The target is an NlpC/P60 domain-containing protein from Verrucomicrobiota.

Target sequence: MLRNGIAYAPANAPDGVKHAIWAVNSIRNRPYVWGGGHGSFHDYGYDCSGTVSFALHYAGMLEQPLPSSDFLRYGERGRGRWVTIYSRNGHVFAMIAGLRLDTTDLRYGSDVGPRWHVDGRDAWSFQARHPAGL

Starting minibinder: GEEDVDEDEMYKLSPKVQKKVVEKVVKKFGTKKTKKMLKFAKKNPKYYGELFDKLLNSKDKKIRKAMRKEARKAVLEARKQ

Predicted structure:
């Protein structure tokens, strides 16, 4: 459930998913910053891959930030039950517990920073992968 | 106009081709901000794809149109191979 930009995890979500959602909520107002989130998971701004890397790190599923192109080989192929990473050479976003985590807002543009979205995104140009077990 | 090119084909251009398109467009139409982003990508080559994607969808109409024009040319050239 999404309310005022804050995501609330389902009660039956795995702990890693709950931790990721809580962590991402803490950066939900941060700006888009080119290269943000790659020098440190704790940054004042984030790009697309820094955002997804941040979420996966707090899920316990990523040790180091990755660029979008490296997510093409991340985890296991296909959609996950709780977490799916959609990536292409130049962009990455995630579906986490039914919500889209993306620095692209389909109404407002590609530079909004890390935000939760209730709408879906056409994924035809993306490859789906998921963290093991999720 | 030119023969229609599927947008999906633009995203599937090789990293090397995406780099060339980005460099060409930024050289001709780049703002101070986009030239700074290109400088970063030269030092961090895995960012050329992200810059390509960002400029292809830029809010700056001149950059976006130039990017799409050059990407279409690159797709058409790749088809000849």
């Amino acid at each position: 459930m999404l309310r005022n930009g804050i995501a609330y995890a389902p009660a039956n979500a795995p702990d890693g998913v709950k931790h990721a959602i809580w962590a991402v909520n803490s950066i939900r107002n941060r700006p888009y910053v080119w290269g943000g989130g790659h020098g440190s998971f704790h940054d004042y701004g984030y790009d697309c891959s820094g955002t997804v890397s941040f979420a996966l790190h707090y899920a316990g599923m990523l040790e180091q930030p990755l660029p979008s192109s490296d997510f093409l080989r991340y985890g296991e192929r296909g959609r996950g039950r709780w977490v799916t990473i959609y990536s292409r050479n130049g962009h990455v976003f995630a579906m986490i517990a039914g919500l889209r985590l993306d620095t692209t807002d389909l109404r407002y543009g590609s530079d909004v920073g890390p935000r939760w979205h209730v709408d879906g995104r056409d994924a035809w140009s993306f490859q789906a992968r998921h963290p093991a077990g999720l | 106009g030119e023969e229609d090119v599927d947008e999906d084909e633009m995203y599937k251009l090789s990293p090397k081709v995406q780099k060339k398109v980005v460099e060409k467009v930024v050289k001709k139409f780049g703002t101070k901000k986009t030239k700074k982003m290109l400088k970063f990508a030269k030092k961090n080559p895995k960012y050329y794809g992200e810059l390509f994607d960002k400029l292809l969808n830029s809010k700056d109409k001149k950059i976006r149109k130039a990017m799409r024009k050059e990407a279409r040319k690159a797709v058409l050239e790749a088809r000849k191979q």

Nothing here was measured: every structure and every effect on binding is a computed prediction.

What does Y11A/M37L/K46R do to the starting binder?

Predicted affinity is lower. In the starting design, Y11 rests against the target's R88 and S125, M37 against its W34, and K46 lies on its P67 while forming a salt bridge with D70. Alanine removes a whole aromatic ring, whereas the other mutations keep their chemical class. The variant cannot be placed reliably, so its contacts are unknown, and the starting binder remains the working design.

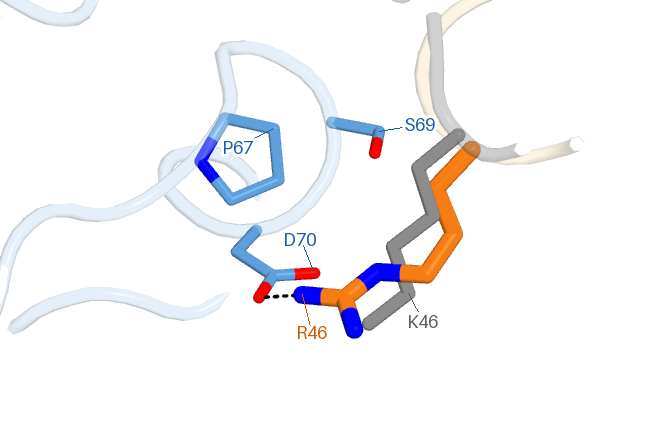
K46R near target P67, S69 and D70, with the old side chain gray, the new one orange and target residues blue. Dashes in these pictures mark polar contacts in a single prediction; only those that persist from model to model count as bonds in the text.

How does E7A/D8E/K46L compare?

It is predicted to destabilize the complex greatly and is dropped. The binder's E7 and D8 both lean on target W124, and alanine shortens that reach at position 7. Leucine at 46 cannot pair with target D70 as lysine does. Either loss could matter, but the variant's position on the target is too uncertain to tell.

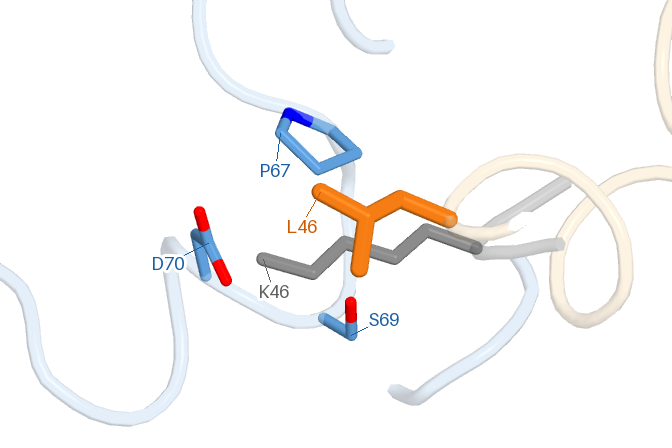
K46L beside target P67, S69 and D70.

What happens with V21I/G49D/E50D/K54Y?

Predicted binding is much weaker, and no dependable arrangement emerges. In the working design, V21 has no lasting target contact, G49 grazes target N89 and G90, E50 hydrogen-bonds to target S49 and S68, and K54 pairs with target D111. The variant shortens one acid, removes that ion pair and adds a charged side chain where glycine had none. Crowding at binder position 49 is one possible cause.

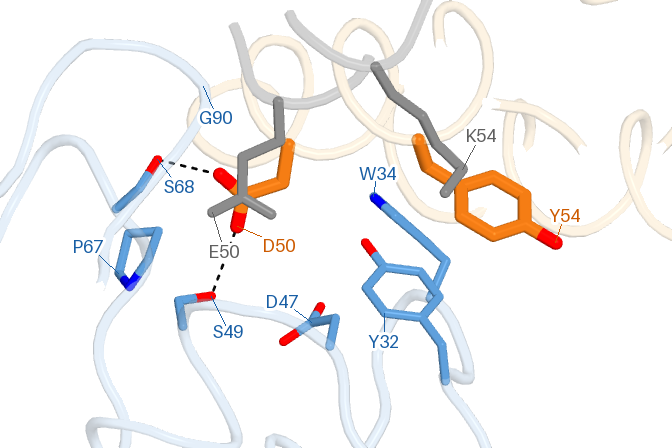
E50D and K54Y among target Y32, W34, D47, S49, P67, S68 and G90.

What is the effect of K12Q/Y47M?

Predicted affinity is much higher, and this becomes the working design. On the binder's first helix, K12 had no stable contact, while Q12 lies against target S125 and hydrogen-bonds to its backbone. On the fourth helix, M47 gives up tyrosine's hydrogen bonds to target H38 and D47 and its contact with G35, but stays on W34. The binder's P15 also settles against target N89, and its K46 against D70. A flexible methionine may let the helix seat better, though the mutations cannot be credited separately.

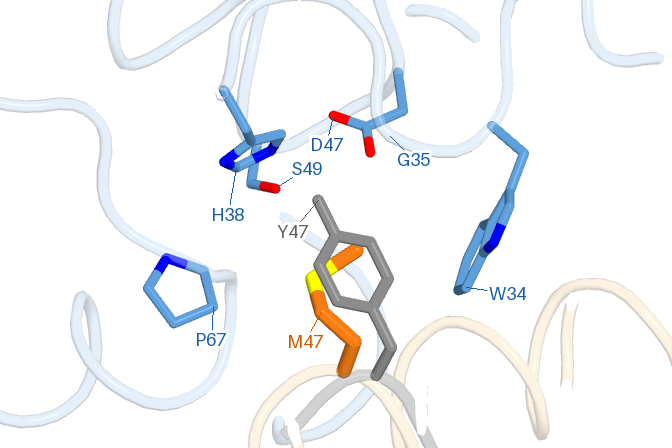
Y47M with target W34, G35, H38, D47, S49 and P67.

Where does Q18D/M37S/E50Q/D53K lead?

Predicted binding is far weaker, with no trustworthy placement. The working design's D53 forms a salt bridge with target R88, so lysine would put like charges together. E50Q neutralizes the group bonded to target S49 and S68, M37S leaves little to cover target W34, and Q18D alters the binder's hydrogen-bond partner for target N89. Any of these could contribute.

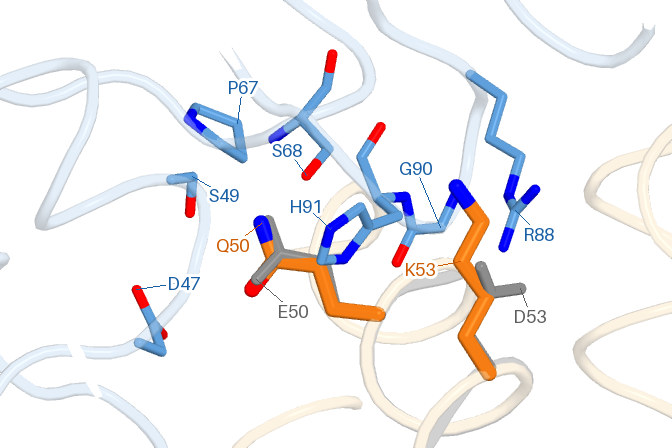
E50Q and D53K, laid onto the earlier design's pose, near target D47, S49, P67, S68, R88, G90 and H91.

And F40P/E50R/D53E?

This variant is predicted to destabilize the complex severely, and its contacts cannot be read with confidence. Proline removes the binder's F40 ring from target W34 and tends to disrupt a helix. Arginine puts a long, positive side chain where E50 accepts hydrogen bonds from target S49 and S68. D53E, which keeps the charge facing target R88, is chemically the mildest mutation.

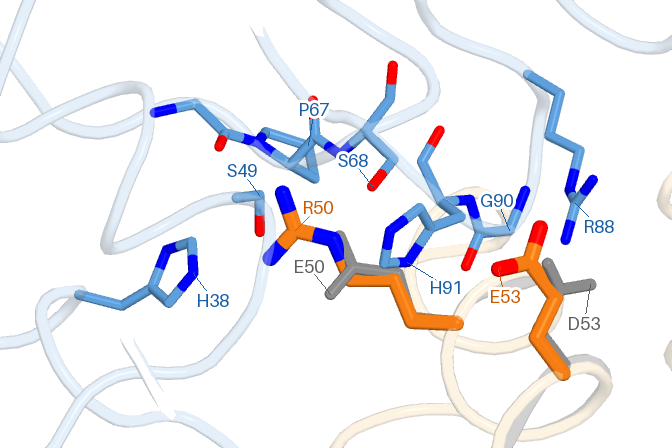
E50R and D53E, laid onto the earlier design's pose, near target H38, S49, L66, P67, S68, R88, G90 and H91.

What comes of Q12S/P15R/K54F?

Predicted affinity is far lower, and the working design stands. Serine may be too short for Q12's bond to the backbone of target S125, and arginine is much bulkier than the P15 that meets target N89. K54, now lying against target Y32, pairs with D111, which phenylalanine cannot do. These remain guesses because the modelled complex is unreliable.

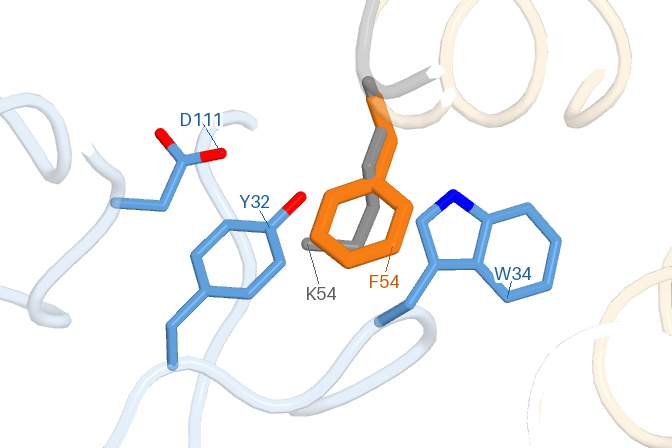
K54F next to target Y32, W34 and D111.

How does Q12E/P15Y/M37N/M47L fare?

Predicted binding is much weaker, again without a credible binding position. Both binder methionines lie against target W34; asparagine is shorter and polar, while leucine is branched and less adaptable. The variant also adds charge beside target S125 and a large ring beside target N89. Poorer coverage of the tryptophan is plausible but cannot be singled out.

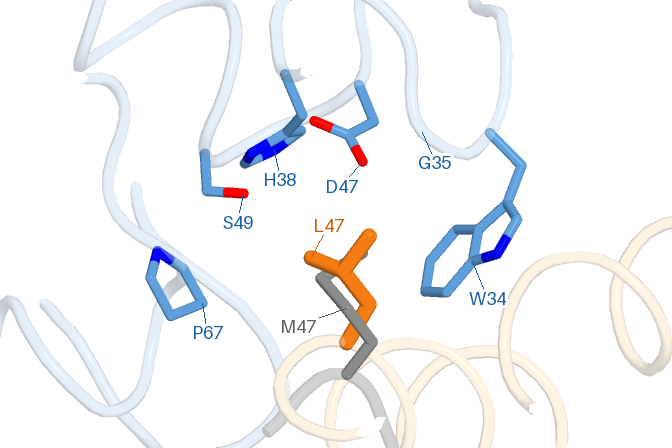
M47L near target W34, G35, H38, D47, S49 and P67.

What follows from Y11E/Q12H/F40L/E50M?

Predicted affinity is sharply lower. The variant loses the binder's aromatic rings against target R88 and W34 and changes the residue bonded to target S125. Methionine at 50 is close to glutamate in size but is a poor hydrogen-bond partner for target S49 and S68. With the placement unresolved, which loss dominates is unclear.

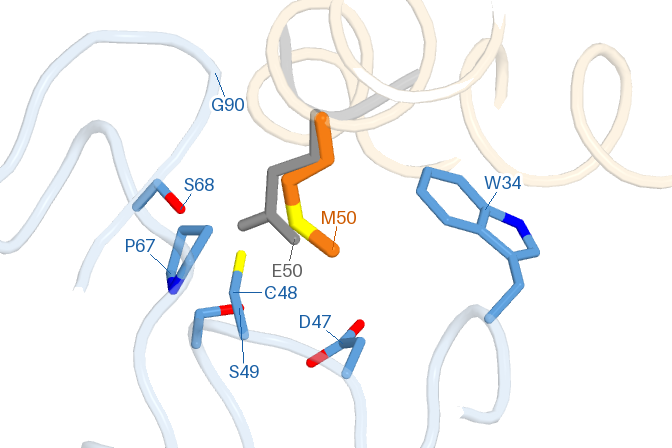
E50M, laid onto the earlier design's pose, among target W34, D47, C48, S49, P67, S68 and G90.

What about D53Q/K54Y?

The pair is predicted to destabilize the complex greatly. The binder's D53 and K54 form salt bridges with target R88 and D111 respectively, and both replacements are neutral. Losing these neighbouring ion pairs together is a reasonable explanation, although no reliable structure confirms it or separates them.

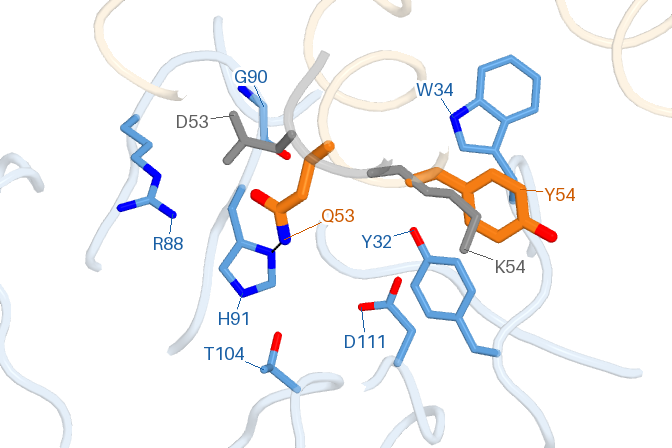
D53Q and K54Y with target Y32, W34, R88, G90, H91, T104 and D111.

What does Y11H/P15A/K46A change?

Predicted binding is far weaker. The binder's H11 still rests on target R88, but A15 only brushes target N89, and Q18 loses its hydrogen bond to that residue. A46 keeps contact with target P67 while giving up the D70 salt bridge. Removing the lysine also ends a like-charge encounter with target R73, but that apparently does not offset the losses.

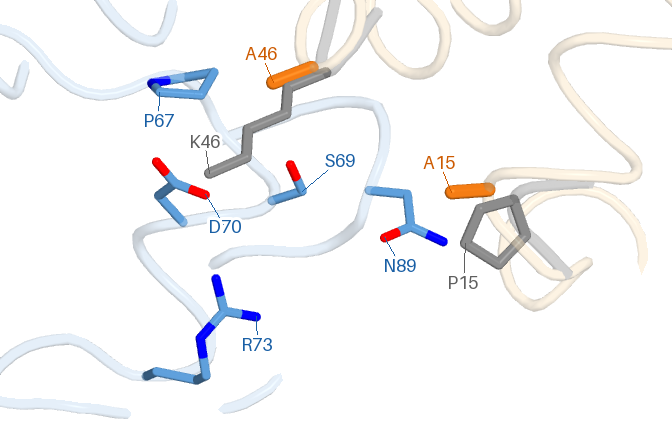
K46A and P15A with target P67, S69, D70, R73 and N89.

What is the result of K46R/E50S?

Predicted affinity is much lower, and the binder shifts on the target. S50 touches target W34 but lacks glutamate's hydrogen bonds to S49 and S68. R46, though still positive, only skims target L66, P67 and D70. The binder's Y11 moves from target R88 to N89, its D8 leaves target W124, and its F40 and M47 meet target H38. This suggests that the original residues at 46 and 50 together help hold the binder in register.

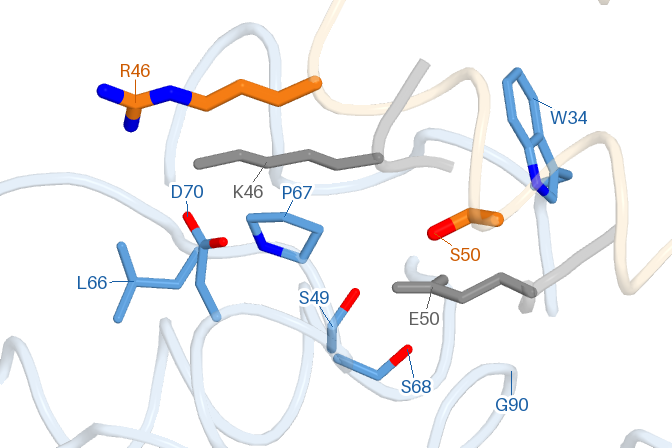
E50S and K46R near target W34, S49, L66, P67, S68, D70 and G90.

How does E50D/D53E/K54H turn out?

It is predicted to stabilize the complex, and all three mutations enter the working design. The shorter D50 leaves target W34, C48 and G90 but keeps the hydrogen bonds to S49 and S68, including the S68 backbone. E53 preserves the salt bridge with target R88. H54 gives up the ion pair with target D111 and lies against both Y32 and W34, while the binder's M47 gains target H38 and P67.

The gain may come from better packing with both acids' polar bonds intact. E50D and D53E each appeared in an earlier losing variant, so those results evidently depended on the accompanying mutations.

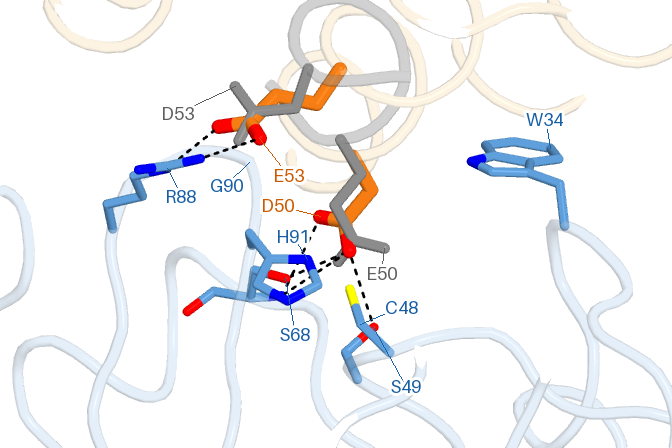
E50D and D53E among target W34, C48, S49, S68, R88, G90 and H91.

What does D6S/Q18N/M37Q/F40Y do?

Predicted binding is stronger, and this is the new working design. On the binder's third helix, Q37 and Y40 lie against target W34 just as their predecessors did, now with polar tips that may suit a partly exposed edge. N18 loses glutamine's hydrogen bond and only grazes target N89, and loop position 6 has no lasting contact before or after. The contacts do not explain the gain.

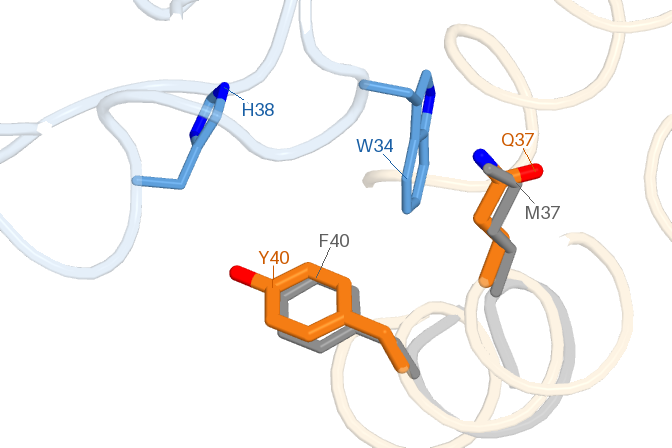
F40Y and M37Q beside target W34 and H38.

What happens with D8E/Q37R/D50L/H54S?

Predicted affinity is far lower. The binder's L50 reaches target W34 but cannot make aspartate's hydrogen bonds to S49 and S68. The small S54 leaves target Y32 and scarcely meets W34, and the binder's M47 loses target H38 and P67. R37 stays on target W34 and E8 makes fuller contact with target W124, but this seems too little to repay the losses along the fourth helix.

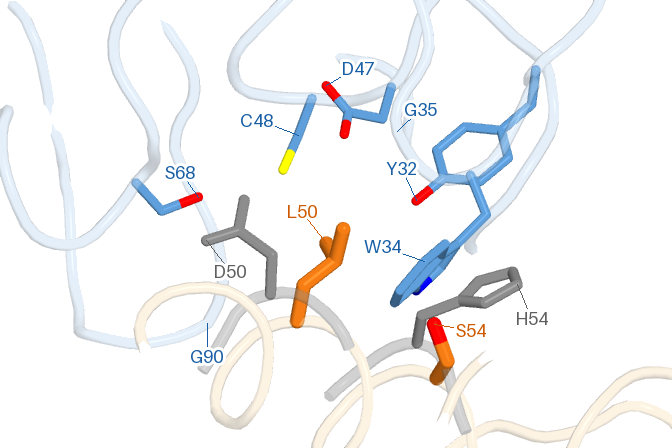
D50L and H54S with target Y32, W34, G35, D47, C48, S68 and G90.

How does Y11L/Y40E/E53T compare?

The variant is predicted to destabilize the complex greatly. L11 and E40 still touch target R88 and W34 respectively, but without aromatic faces. T53 trades the salt bridge with target R88 for a hydrogen bond to the G90 backbone, and the binder's D50 sits less snugly against target S68. New contacts from binder A41 to target W34 and binder H54 to target D111 apparently cannot make up for the lost rings and charge pairing.

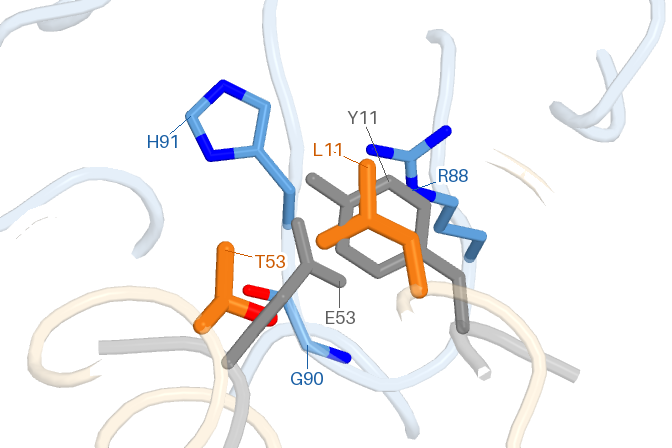
E53T and Y11L near target R88, G90 and H91.

Where does E3D/Q37M/D50E leave things?

Predicted affinity is essentially unchanged, so the working design is kept. Binder position 3 makes no stable contact either way, and M37 covers target W34 as glutamine does. E50 retains the bonds to target S49 and S68 and regains C48 and G90, while the binder's H54 hydrogen-bonds to target D111. The extra contacts bring no net gain, suggesting that either acid can serve at 50.

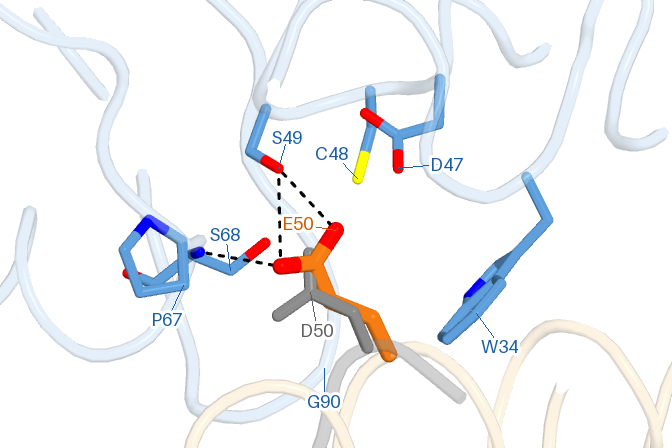
D50E among target W34, D47, C48, S49, P67, S68 and G90.

What is the effect of Q37M/G49S/E53S/H54Y?

Predicted binding is weaker, and the variant is not kept. The binder's M37 stays on target W34, its S49 presses against target N89, and its Y54 touches target D111 as well as Y32 and W34. S53, like threonine before it, bonds to the backbone of target G90 but lacks the R88 salt bridge. That missing ion pair is a likely cost, though it is not tested alone.

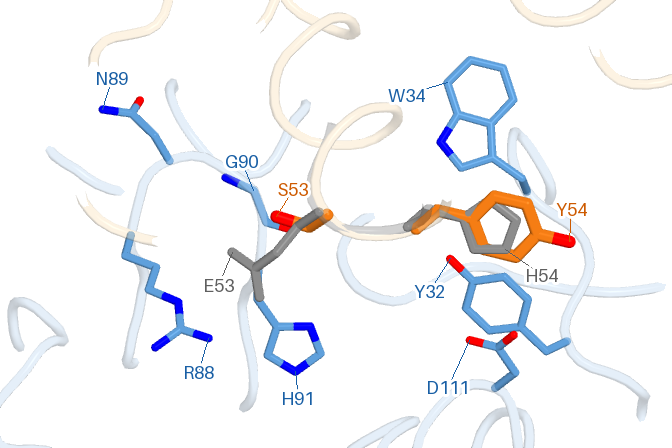
H54Y and E53S with target Y32, W34, R88, N89, G90, H91 and D111.

What comes of L13I/Q37Y/M47L?

Predicted affinity is much lower. The binder's L47 keeps target W34 and P67 but loses H38, and I13 gives up leucine's faint contact with target N89. Y37 remains against target W34, and the binder's H54 gains a hydrogen bond to target D111. Branched leucine may fit less well than methionine, or tyrosine may crowd the tryptophan, but such modest contact changes do not fully explain so large a drop.

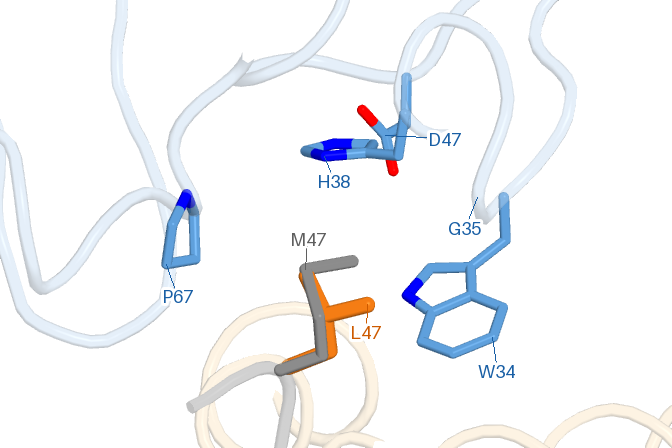
M47L beside target W34, G35, H38, D47 and P67.

Which design comes out best?

It is the working design carrying D6S/K12Q/Q18N/M37Q/F40Y/Y47M/E50D/D53E/K54H. Its predicted affinity is far higher than the starting binder's, and its interface is modelled with confidence.

Final sequence: GEEDVSEDEMYQLSPKVNKKVVEKVVKKFGTKKTKKQLKYAKKNPKMYGDLFEHLLNSKDKKIRKAMRKEARKAVLEARKQ

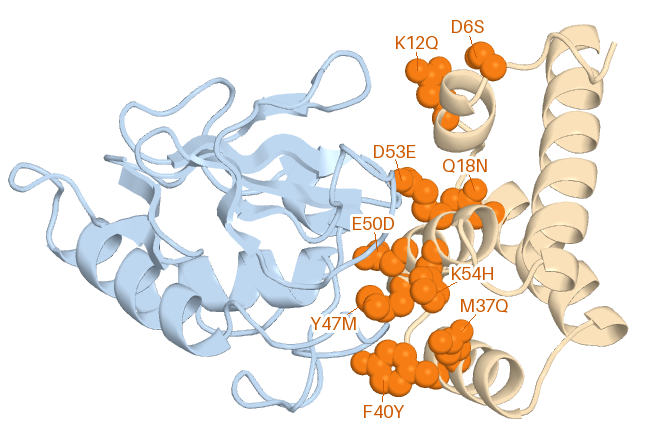
The whole final complex, with the target pale blue, the binder pale orange and side chains that differ from the start shown as orange spheres.

What does this target want from a binder?

The predictions favor a fourth helix that combines well-placed charges with close packing. Binder position 50 suits aspartate or glutamate, hydrogen-bonded to target S49 and S68 despite the nearby negative charge of target D47. Position 53 suits an acid paired with target R88, and position 46 a lysine that crosses target P67 to reach D70.

They also favor surrounding target W34, here with the binder's Q37, Y40, M47, L51 and H54. Glutamine or methionine serves at 37, and an aromatic ring at 40. Flexible methionine at 47 also reaches target H38 and P67, while histidine at 54 spans target Y32 and W34 without needing a salt bridge to D111. Further along the interface, the binder's Y11 against target R88 and P15 against target N89 are worth keeping.

The predictions argue against removing the acid at binder position 50 or 53, replacing K46, Y11 or P15, losing the ring at 40, putting leucine at 47, or shrinking 54 to serine. Because every variant combines mutations, these preferences are inferred from patterns, and none is established for a single position alone.